Binder substitutions against a NusG family protein

The target is a transcription termination/antitermination protein of the NusG family from Enterobacteriaceae, possibly just one domain of it. The site spans strands, loops and a helical face.

Target sequence: MKGQKQFYLLQCSPHFHQSVLLQLSRSGIAYYNPVIRTFYKRRDCSAYRGQIMPMFPGYVFVLLDFEVVHPSCFTRMKNVYGLVSFGEYPAEVPLSVINEVALLNKSNFC

Starting design, a 66-residue minibinder: MKIREGAERLRDAKNKEGKSLYPEYLLLERPLRKYDRMSEEERRSFRAVARYFLREFERYIRKAAQ

Structure prediction before any mutation:
């Protein structure tokens, strides 16, 4: 099977962002979750701490073939609001956009 | 910058079916809060995604307004 999967944008609760990624993995749904790295100096020591956060809190790119995964499965996932849509149809994210982000940012592909 | 102005136009906008575009606003606004802490590579990645979605969302809003 080839050429039928497309990237879409999943909207979820930003507070439960990480648990949504786990749900996607458990459901066998491939996703891409770009992150940013921030550094700050702790007051209790002289060392800097690294922090990794989602680049788009509450949003996850998901790779789907709607013949295999019906969009309604996302409306039943806890803390998932659905797919970002233009009108009635989920918004496709071009692979060129995904590749540009992935070249500059490491994230979890499943 | 153009991205922040574009995002603000989404905040109270609705599509032709009357659905709020607030989620689309948050897609852009949340990372904009962190923009100054991103590396230049992360900023470039963010701008690529943001420009794509702003172009698509703005086109969709214009159709609904007429």
């Amino acid at each position: 099977m080839k050429g039928q999967k497309q990237f879409y944008l999943l909207q979820c609760s930003p507070h439960f962002h990480q648990s949504v990624l786990l749900q996607l993995s458990r459901s066998g749904i491939a996703y891409y979750n770009p992150v940013i790295r921030t550094f700050y100096k702790r007051r209790d020591c002289s060392a800097y701490r690294g922090q990794i956060m989602p680049m788009f809190p509450g949003y996850v790119f998901v790779l789907l073939d709607f013949e295999v995964v019906h969009p309604s499965c996302f409306t039943r996932m806890k803390n998932v609001y659905g797919l970002v849509s233009f009108g009635e149809y989920p918004a496709e994210v071009p692979l060129s956009v995904i590749n540009e982000v992935a070249l500059l940012n490491k994230s979890n592909f499943c | 910058m153009k991205i922040r102005e574009g995002a603000e136009r989404l905040r109270d906008a609705k599509n032709k079916e009357g659905k709020s575009l607030y989620p689309e606003y948050l897609l852009l606004e949340r990372p904009l809060r962190k923009y100054d802490r991103m590396s230049e590579e992360e900023r470039r990645s963010f701008r690529a995604v943001a420009r794509y979605f702003l172009r698509e969302f703005e086109r969709y809003i214009r159709k609904a307004a007429q």

Binder helix 2 lies across target L9, I36, F56 and Y59, while helix 3 runs from target L104 past F56 to F86. All structures and binding outcomes here are computed rather than measured. Each mutant is made from, and compared with, the best design so far, and substitutions always refer to the binder.

1. P31A replaces a helix 2 proline that rests on target F56. The result is a large predicted loss. The mutant cannot be placed reliably on the target, so there are no new contacts to interpret. Alanine favors a regular helix and may alter the local backbone shape.

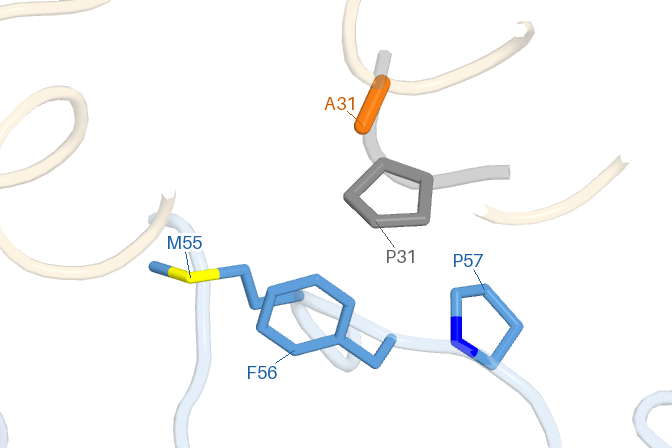
P31A near target M55, F56 and P57, with the old side chain gray, the new one orange and target residues blue. These views use one predicted model apiece and draw its polar contacts as dashes; some don't hold up in repeat predictions, and the text doesn't count them.

2. K34L changes a helix 2 lysine lying against target I36 and M53, and A48R changes a helix 3 alanine touching target E100. Together they give a predicted gain, and both are carried forward. Each keeps its partners. Leucine plausibly suits the nonpolar pair better, and arginine brings positive charge to a glutamate, but their contributions cannot be separated.

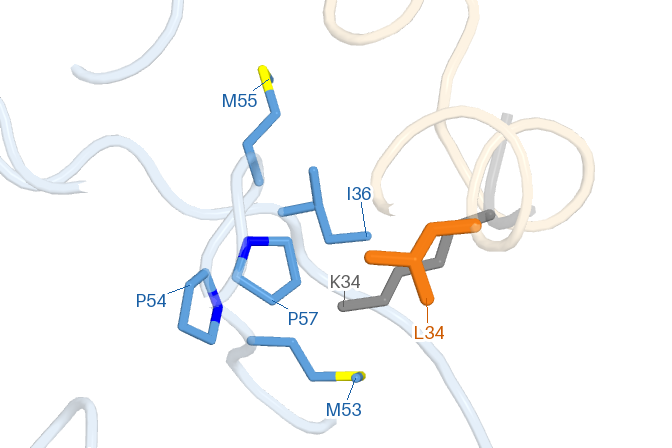
K34L beside target I36, M53, P54, M55 and P57.

3. P31I and E41I put isoleucines at positions that touch target F56 and L104, respectively. A large predicted loss follows, with no dependable binding pose. A branched side chain may crowd position 31, although E41I could also contribute.

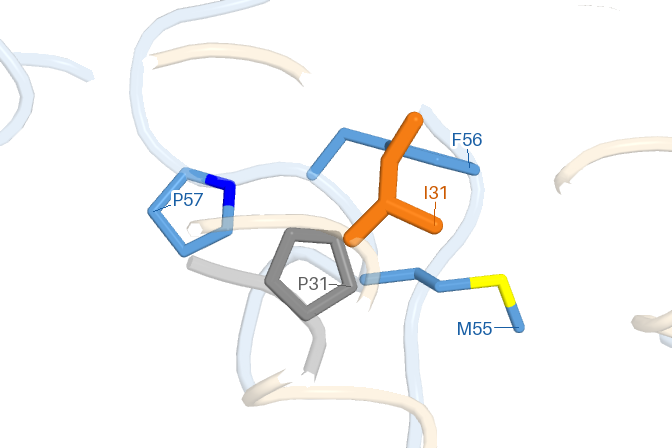
P31I laid onto the earlier design's pose, with target M55, F56 and P57.

4. N15D adds negative charge at a loop position with no steady target contact. It produces a predicted gain and is kept. Binder D15 only grazes target G87, while binder Y60 stops packing on that glycine. These small changes do not really explain the gain.

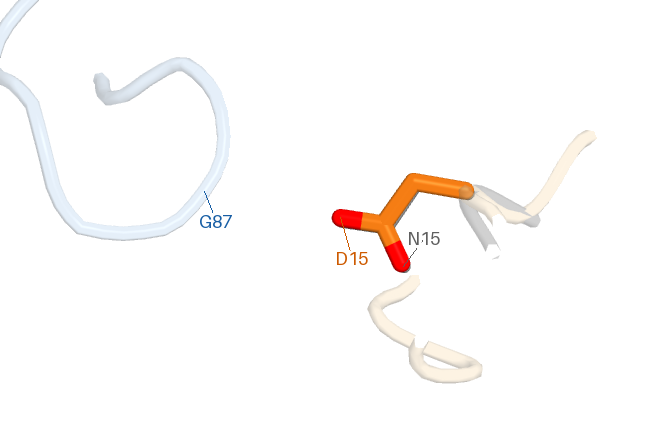
N15D with target G87.

5. D15H replaces that aspartate near target G87, and P31L replaces the proline, here touching target M55 and F56. This mutant shows a large predicted loss, and its placement is uncertain. The earlier substitutions at position 31 make leucine the likelier cause, without clearing histidine.

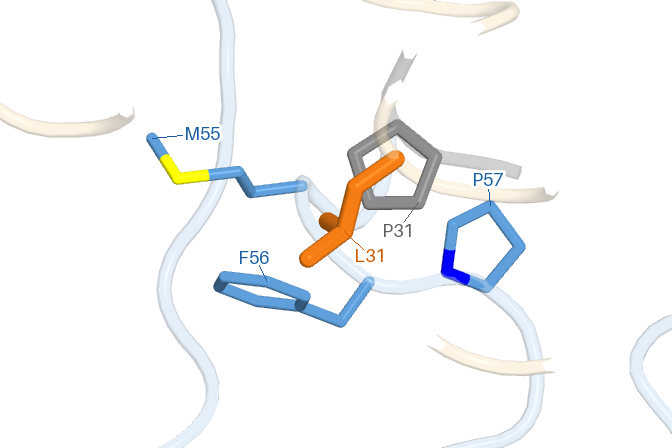
P31L laid onto the earlier design's pose, with target M55, F56 and P57.

6. F46L removes a helix 3 ring that meets target F56, and E56R reverses the charge of a residue brushing target F86. The predicted loss is large. Leucine still reaches target F56, and arginine packs against target F86 and hydrogen-bonds to the target E92 backbone, while binder P31 loses target M55. Lost aromatic packing may outweigh the new bond, or the charge reversal may itself be costly.

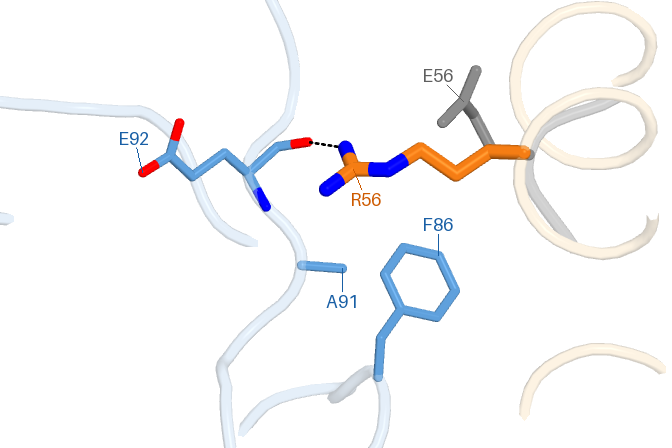
E56R near target F86, A91 and E92.

7. S45A removes a hydroxyl that bonds to the target V101 backbone. Y60M, also in helix 3, replaces a tyrosine that touches target F86 and bonds to the target G87 backbone. The pair earns a predicted gain and joins the best design so far. Alanine sits against target V101 and L104, and methionine keeps target F86, which binder Y52 and F53 now also touch. Some packing elsewhere disappears, including binder E24 on target V84. A better nonpolar fit may repay the lost hydrogen bonds.

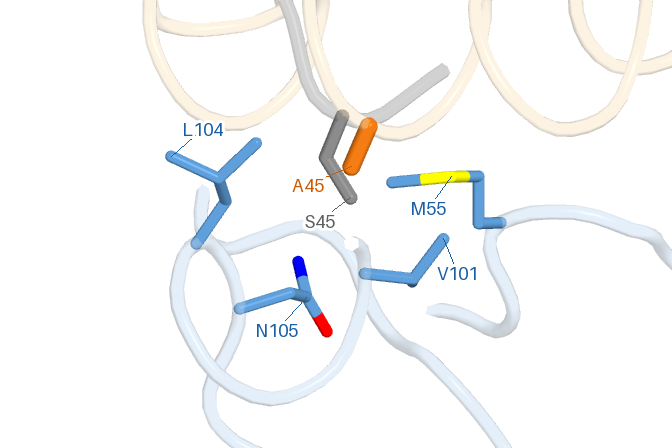
S45A among target M55, V101, L104 and N105.

8. L27A shortens a helix 2 leucine nestled against target L9, F56 and Y59, while R44M replaces a helix 3 arginine on target L104. The outcome is a predicted loss. Methionine retains its partner, but alanine reaches only target Y59, and the backbone of binder P23 loses its bond to that tyrosine. An underfilled hydrophobic patch is a likely cause, though R44M may share the blame.

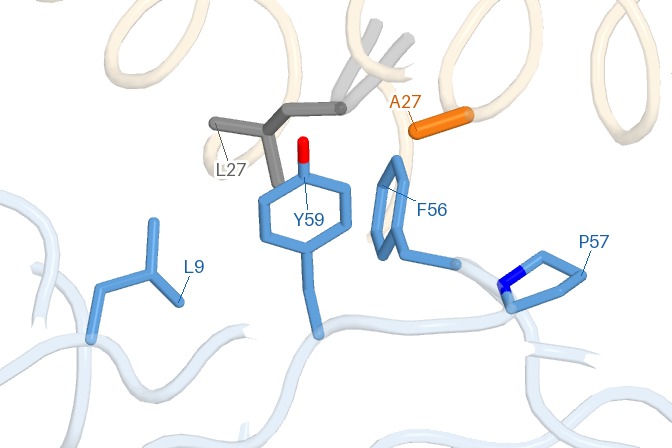
L27A with target L9, F56, P57 and Y59.

9. K16S changes a loop lysine that has no lasting contact with the target. Predicted binding is essentially unchanged, so lysine stays. Serine finds no steady partner either, which probably explains the indifference.

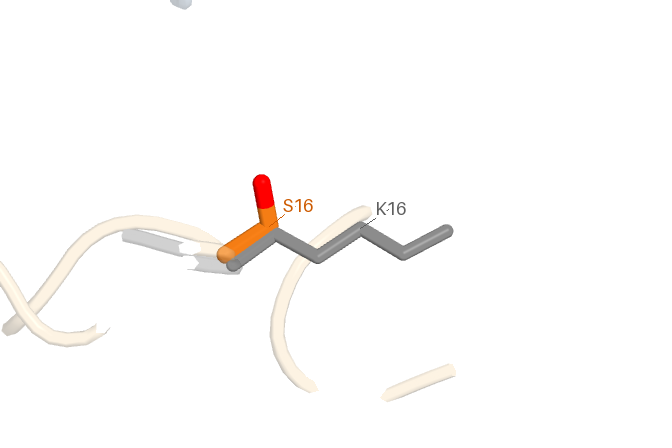
K16S, with no target residue close enough to draw.

10. L34F enlarges the leucine on target I36 and M53, and V49W enlarges a helix 3 valine on target F56 and F61. They bring a large predicted loss. The binder shifts: phenylalanine keeps only target I36, tryptophan meets target F56, V97 and V101, and binder A45 loses target V101 and L104. Tryptophan may be wedging helix 3 away, although its effect is not isolated.

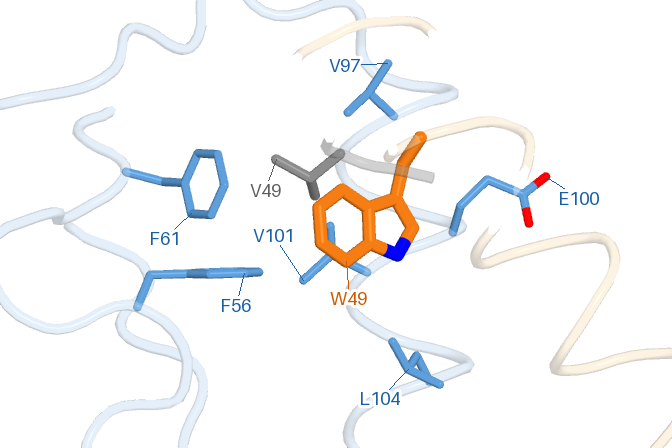
V49W among target F56, F61, V97, E100, V101 and L104.

11. V49R alone replaces the same valine against target F56 and F61. The predicted loss is again large, and no trustworthy pose emerges. A long, charged side chain probably fits poorly in this snug aromatic environment, where it would have to shed water.

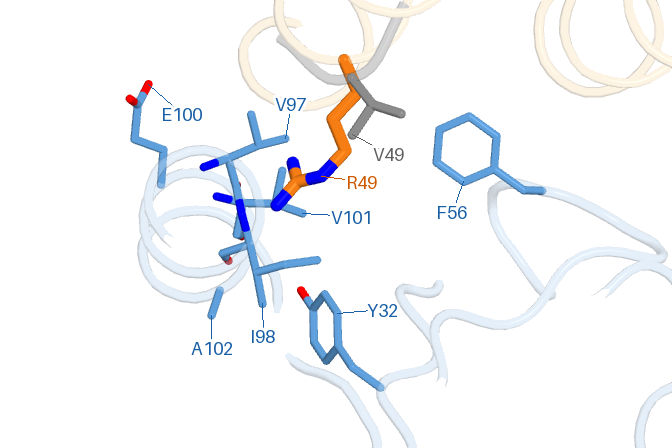
V49R laid onto the earlier design's pose, with target Y32, F56, V97, I98, E100, V101 and A102.

12. F57A removes a helix 3 ring touching target V84 and F86, and M60E replaces the methionine on target F86. This gives a predicted gain, and both substitutions are retained. Alanine hardly reaches target F86, while glutamate still lies against it. Binder D15 now hydrogen-bonds to the target G87 backbone, and binder P23 and E24 regain target Q11 and V84, though binder P31 loses target M55. Less bulk may let the neighboring loop and helix settle closer.

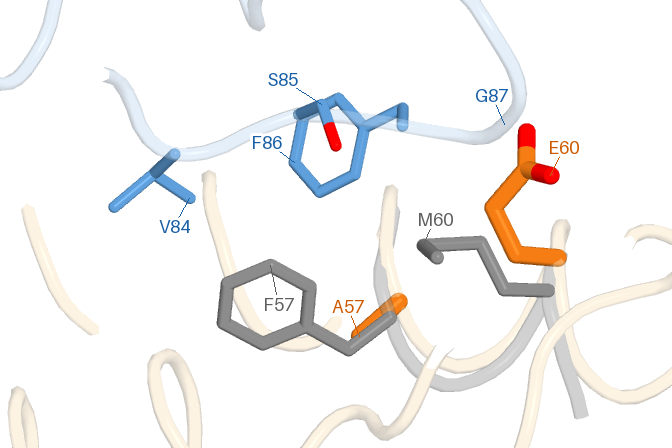
M60E and F57A beside target V84, S85, F86 and G87.

13. E24D shortens the helix 2 glutamate on target V84, and R44A trims the arginine on target L104. The mutant suffers a large predicted loss. Aspartate trades its packing for a hydrogen bond to target Q11, alanine still touches target L104, and binder E17 stops packing on target E88. Reduced reach at either position could be responsible.

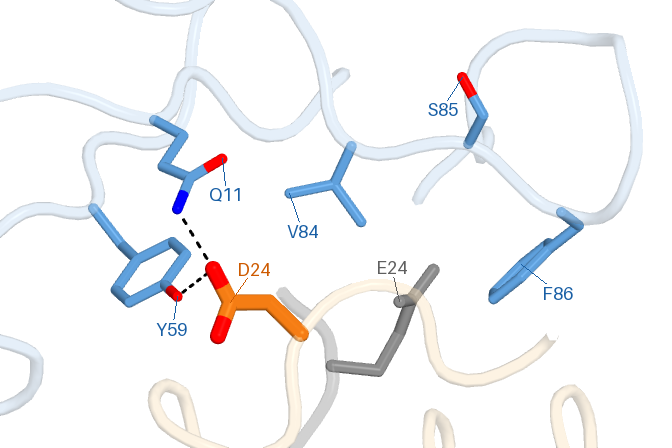
E24D near target Q11, Y59, V84, S85 and F86.

14. R37I replaces an arginine at the end of helix 2 that leans on target Y40. There is no appreciable predicted change, and arginine stays. Isoleucine touches target T38 instead, perhaps exchanging one modest contact for another.

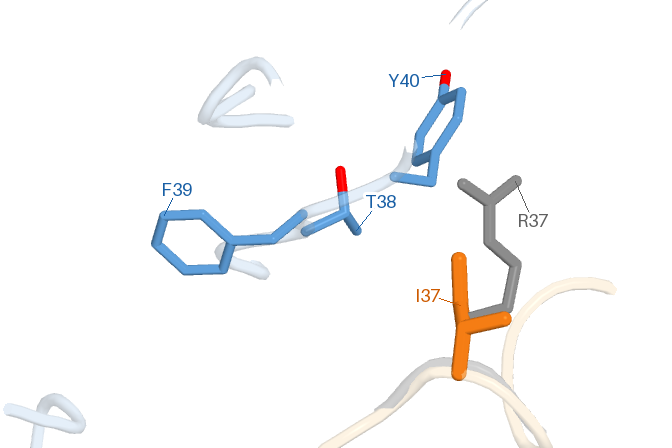
R37I with target T38, F39 and Y40.

15. E24F replaces the glutamate on target V84, and L27M the leucine on target L9, F56 and Y59. The prediction is about level, so neither is adopted. Phenylalanine spreads over target L9, V84, S85 and F86, and methionine keeps leucine's partners while adding target F61. Packing lost elsewhere, at target Q11, P14 and M55, may offset the additions.

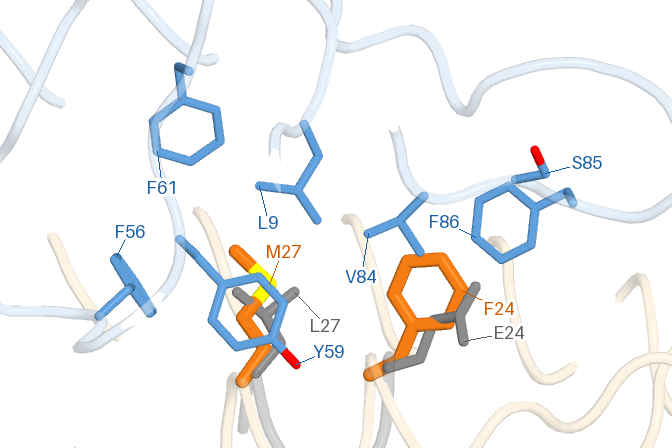
E24F and L27M with target L9, F56, Y59, F61, V84, S85 and F86.

16. E60I swaps the glutamate against target F86 for a nonpolar residue. Predicted binding holds steady, and glutamate remains. Isoleucine makes the same contact, so charge seems unnecessary here. Binder D15 loses its bond to target G87 without an evident net cost.

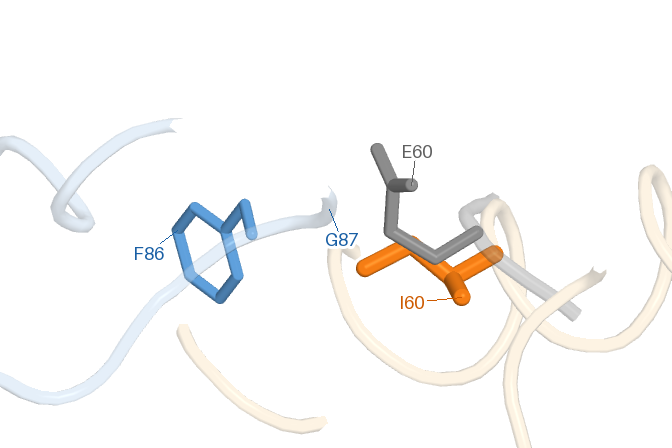
E60I beside target F86 and G87.

17. L27M again changes the leucine on target L9, F56 and Y59, now with P31G at the proline on target F56. Neither a gain nor a loss is predicted, and the pair is set aside. Methionine preserves the packing, glycine skims target M55 and F56, and binder L34 picks up target P57. Glycine, like proline, may permit a local irregularity in the helix, although the rest of the binder also differs from the earlier position 31 mutants.

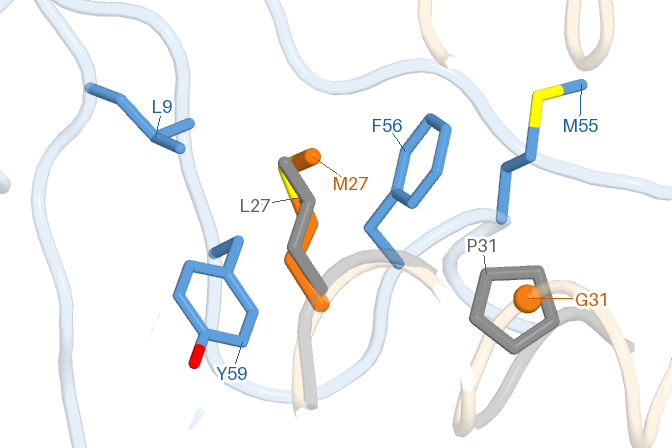
L27M and P31G near target L9, M55, F56 and Y59.

18. L27S puts a small polar residue in place of that leucine on target L9, F56 and Y59. On its own, it causes a large predicted loss. The packing vanishes, leaving a hydrogen bond from the serine's backbone to target Y59, and binder D15 and E17 lose target G87 and E88. Since methionine is tolerated, the position appears to need hydrophobic bulk.

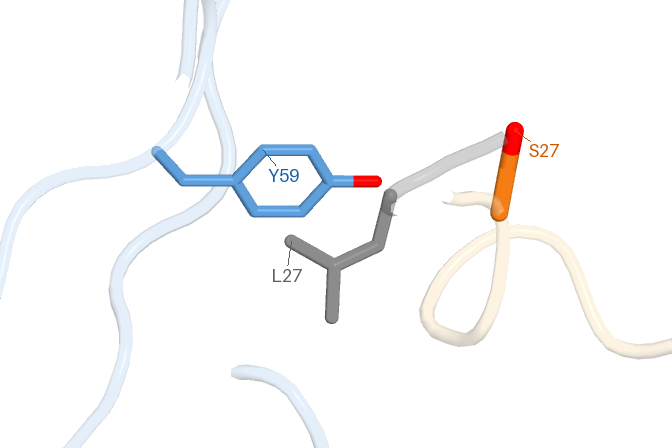
L27S with target Y59, the old binder laid onto the new pose.

19. E42Q neutralizes a helix 3 glutamate that touches target I36 and M55 and hydrogen-bonds to target N108 and the target R37 backbone. E60D shortens the glutamate on target F86. Together they incur a large predicted loss. Glutamine keeps the packing but loses the bonds. Aspartate stays on target F86 and bonds to the target G87 backbone, while binder D15 and E17 lose target G87 and E88. Either the missing carboxylate at position 42 or the disturbed loop could account for it.

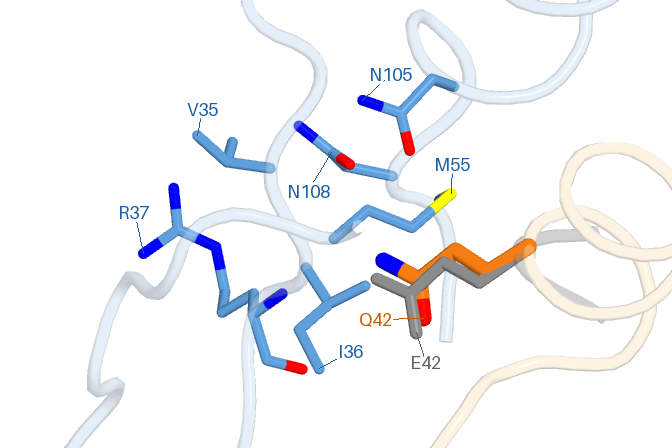
E42Q among target V35, I36, R37, M55, N105 and N108.

The best design overall is mutant 12, which carries N15D, K34L, S45A, A48R, F57A and Y60E relative to the start. It shows a large predicted gain over that design, with a confidently modelled interface.

Final sequence: MKIREGAERLRDAKDKEGKSLYPEYLLLERPLRLYDRMSEEERRAFRRVARYFLREAEREIRKAAQ

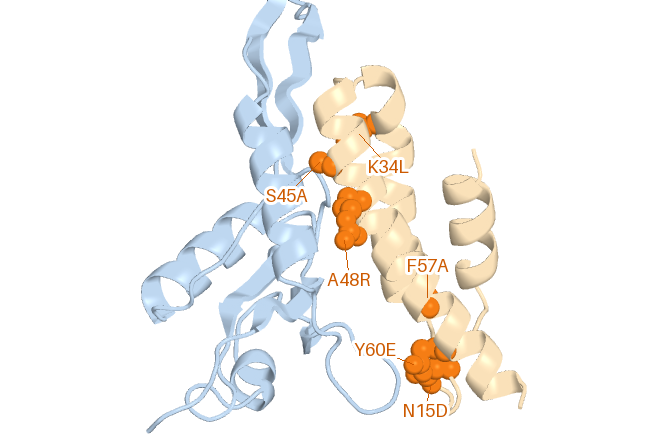
The whole final complex, with the target pale blue, the binder pale orange and side chains that differ from the start as orange spheres.

Against this target, the predictions favor well-fitted hydrophobic side chains over its L9, F56, Y59 and F61. On the binder, that means leucine or methionine at 27, a compact valine at 49, and probably an aromatic ring at 46. Position 31 favors proline, with glycine tolerated alongside L27M. Leucine at 34 and alanine at 45 extend the nonpolar surface, though each is supported only as part of a pair.

Around that core, the predictions favor binder E42 bonding to target N108 and the target R37 backbone, binder R48 forming a salt bridge with target E100, and binder D15 near target G87. Only the last has support from a single substitution. Beside target F86, a small residue at binder position 57 works with either glutamate or isoleucine at 60. The predictions argue against small or polar residues at 27, bulky or charged ones at 49, alanine or larger aliphatic residues at 31, and shortening 24 and 44 together.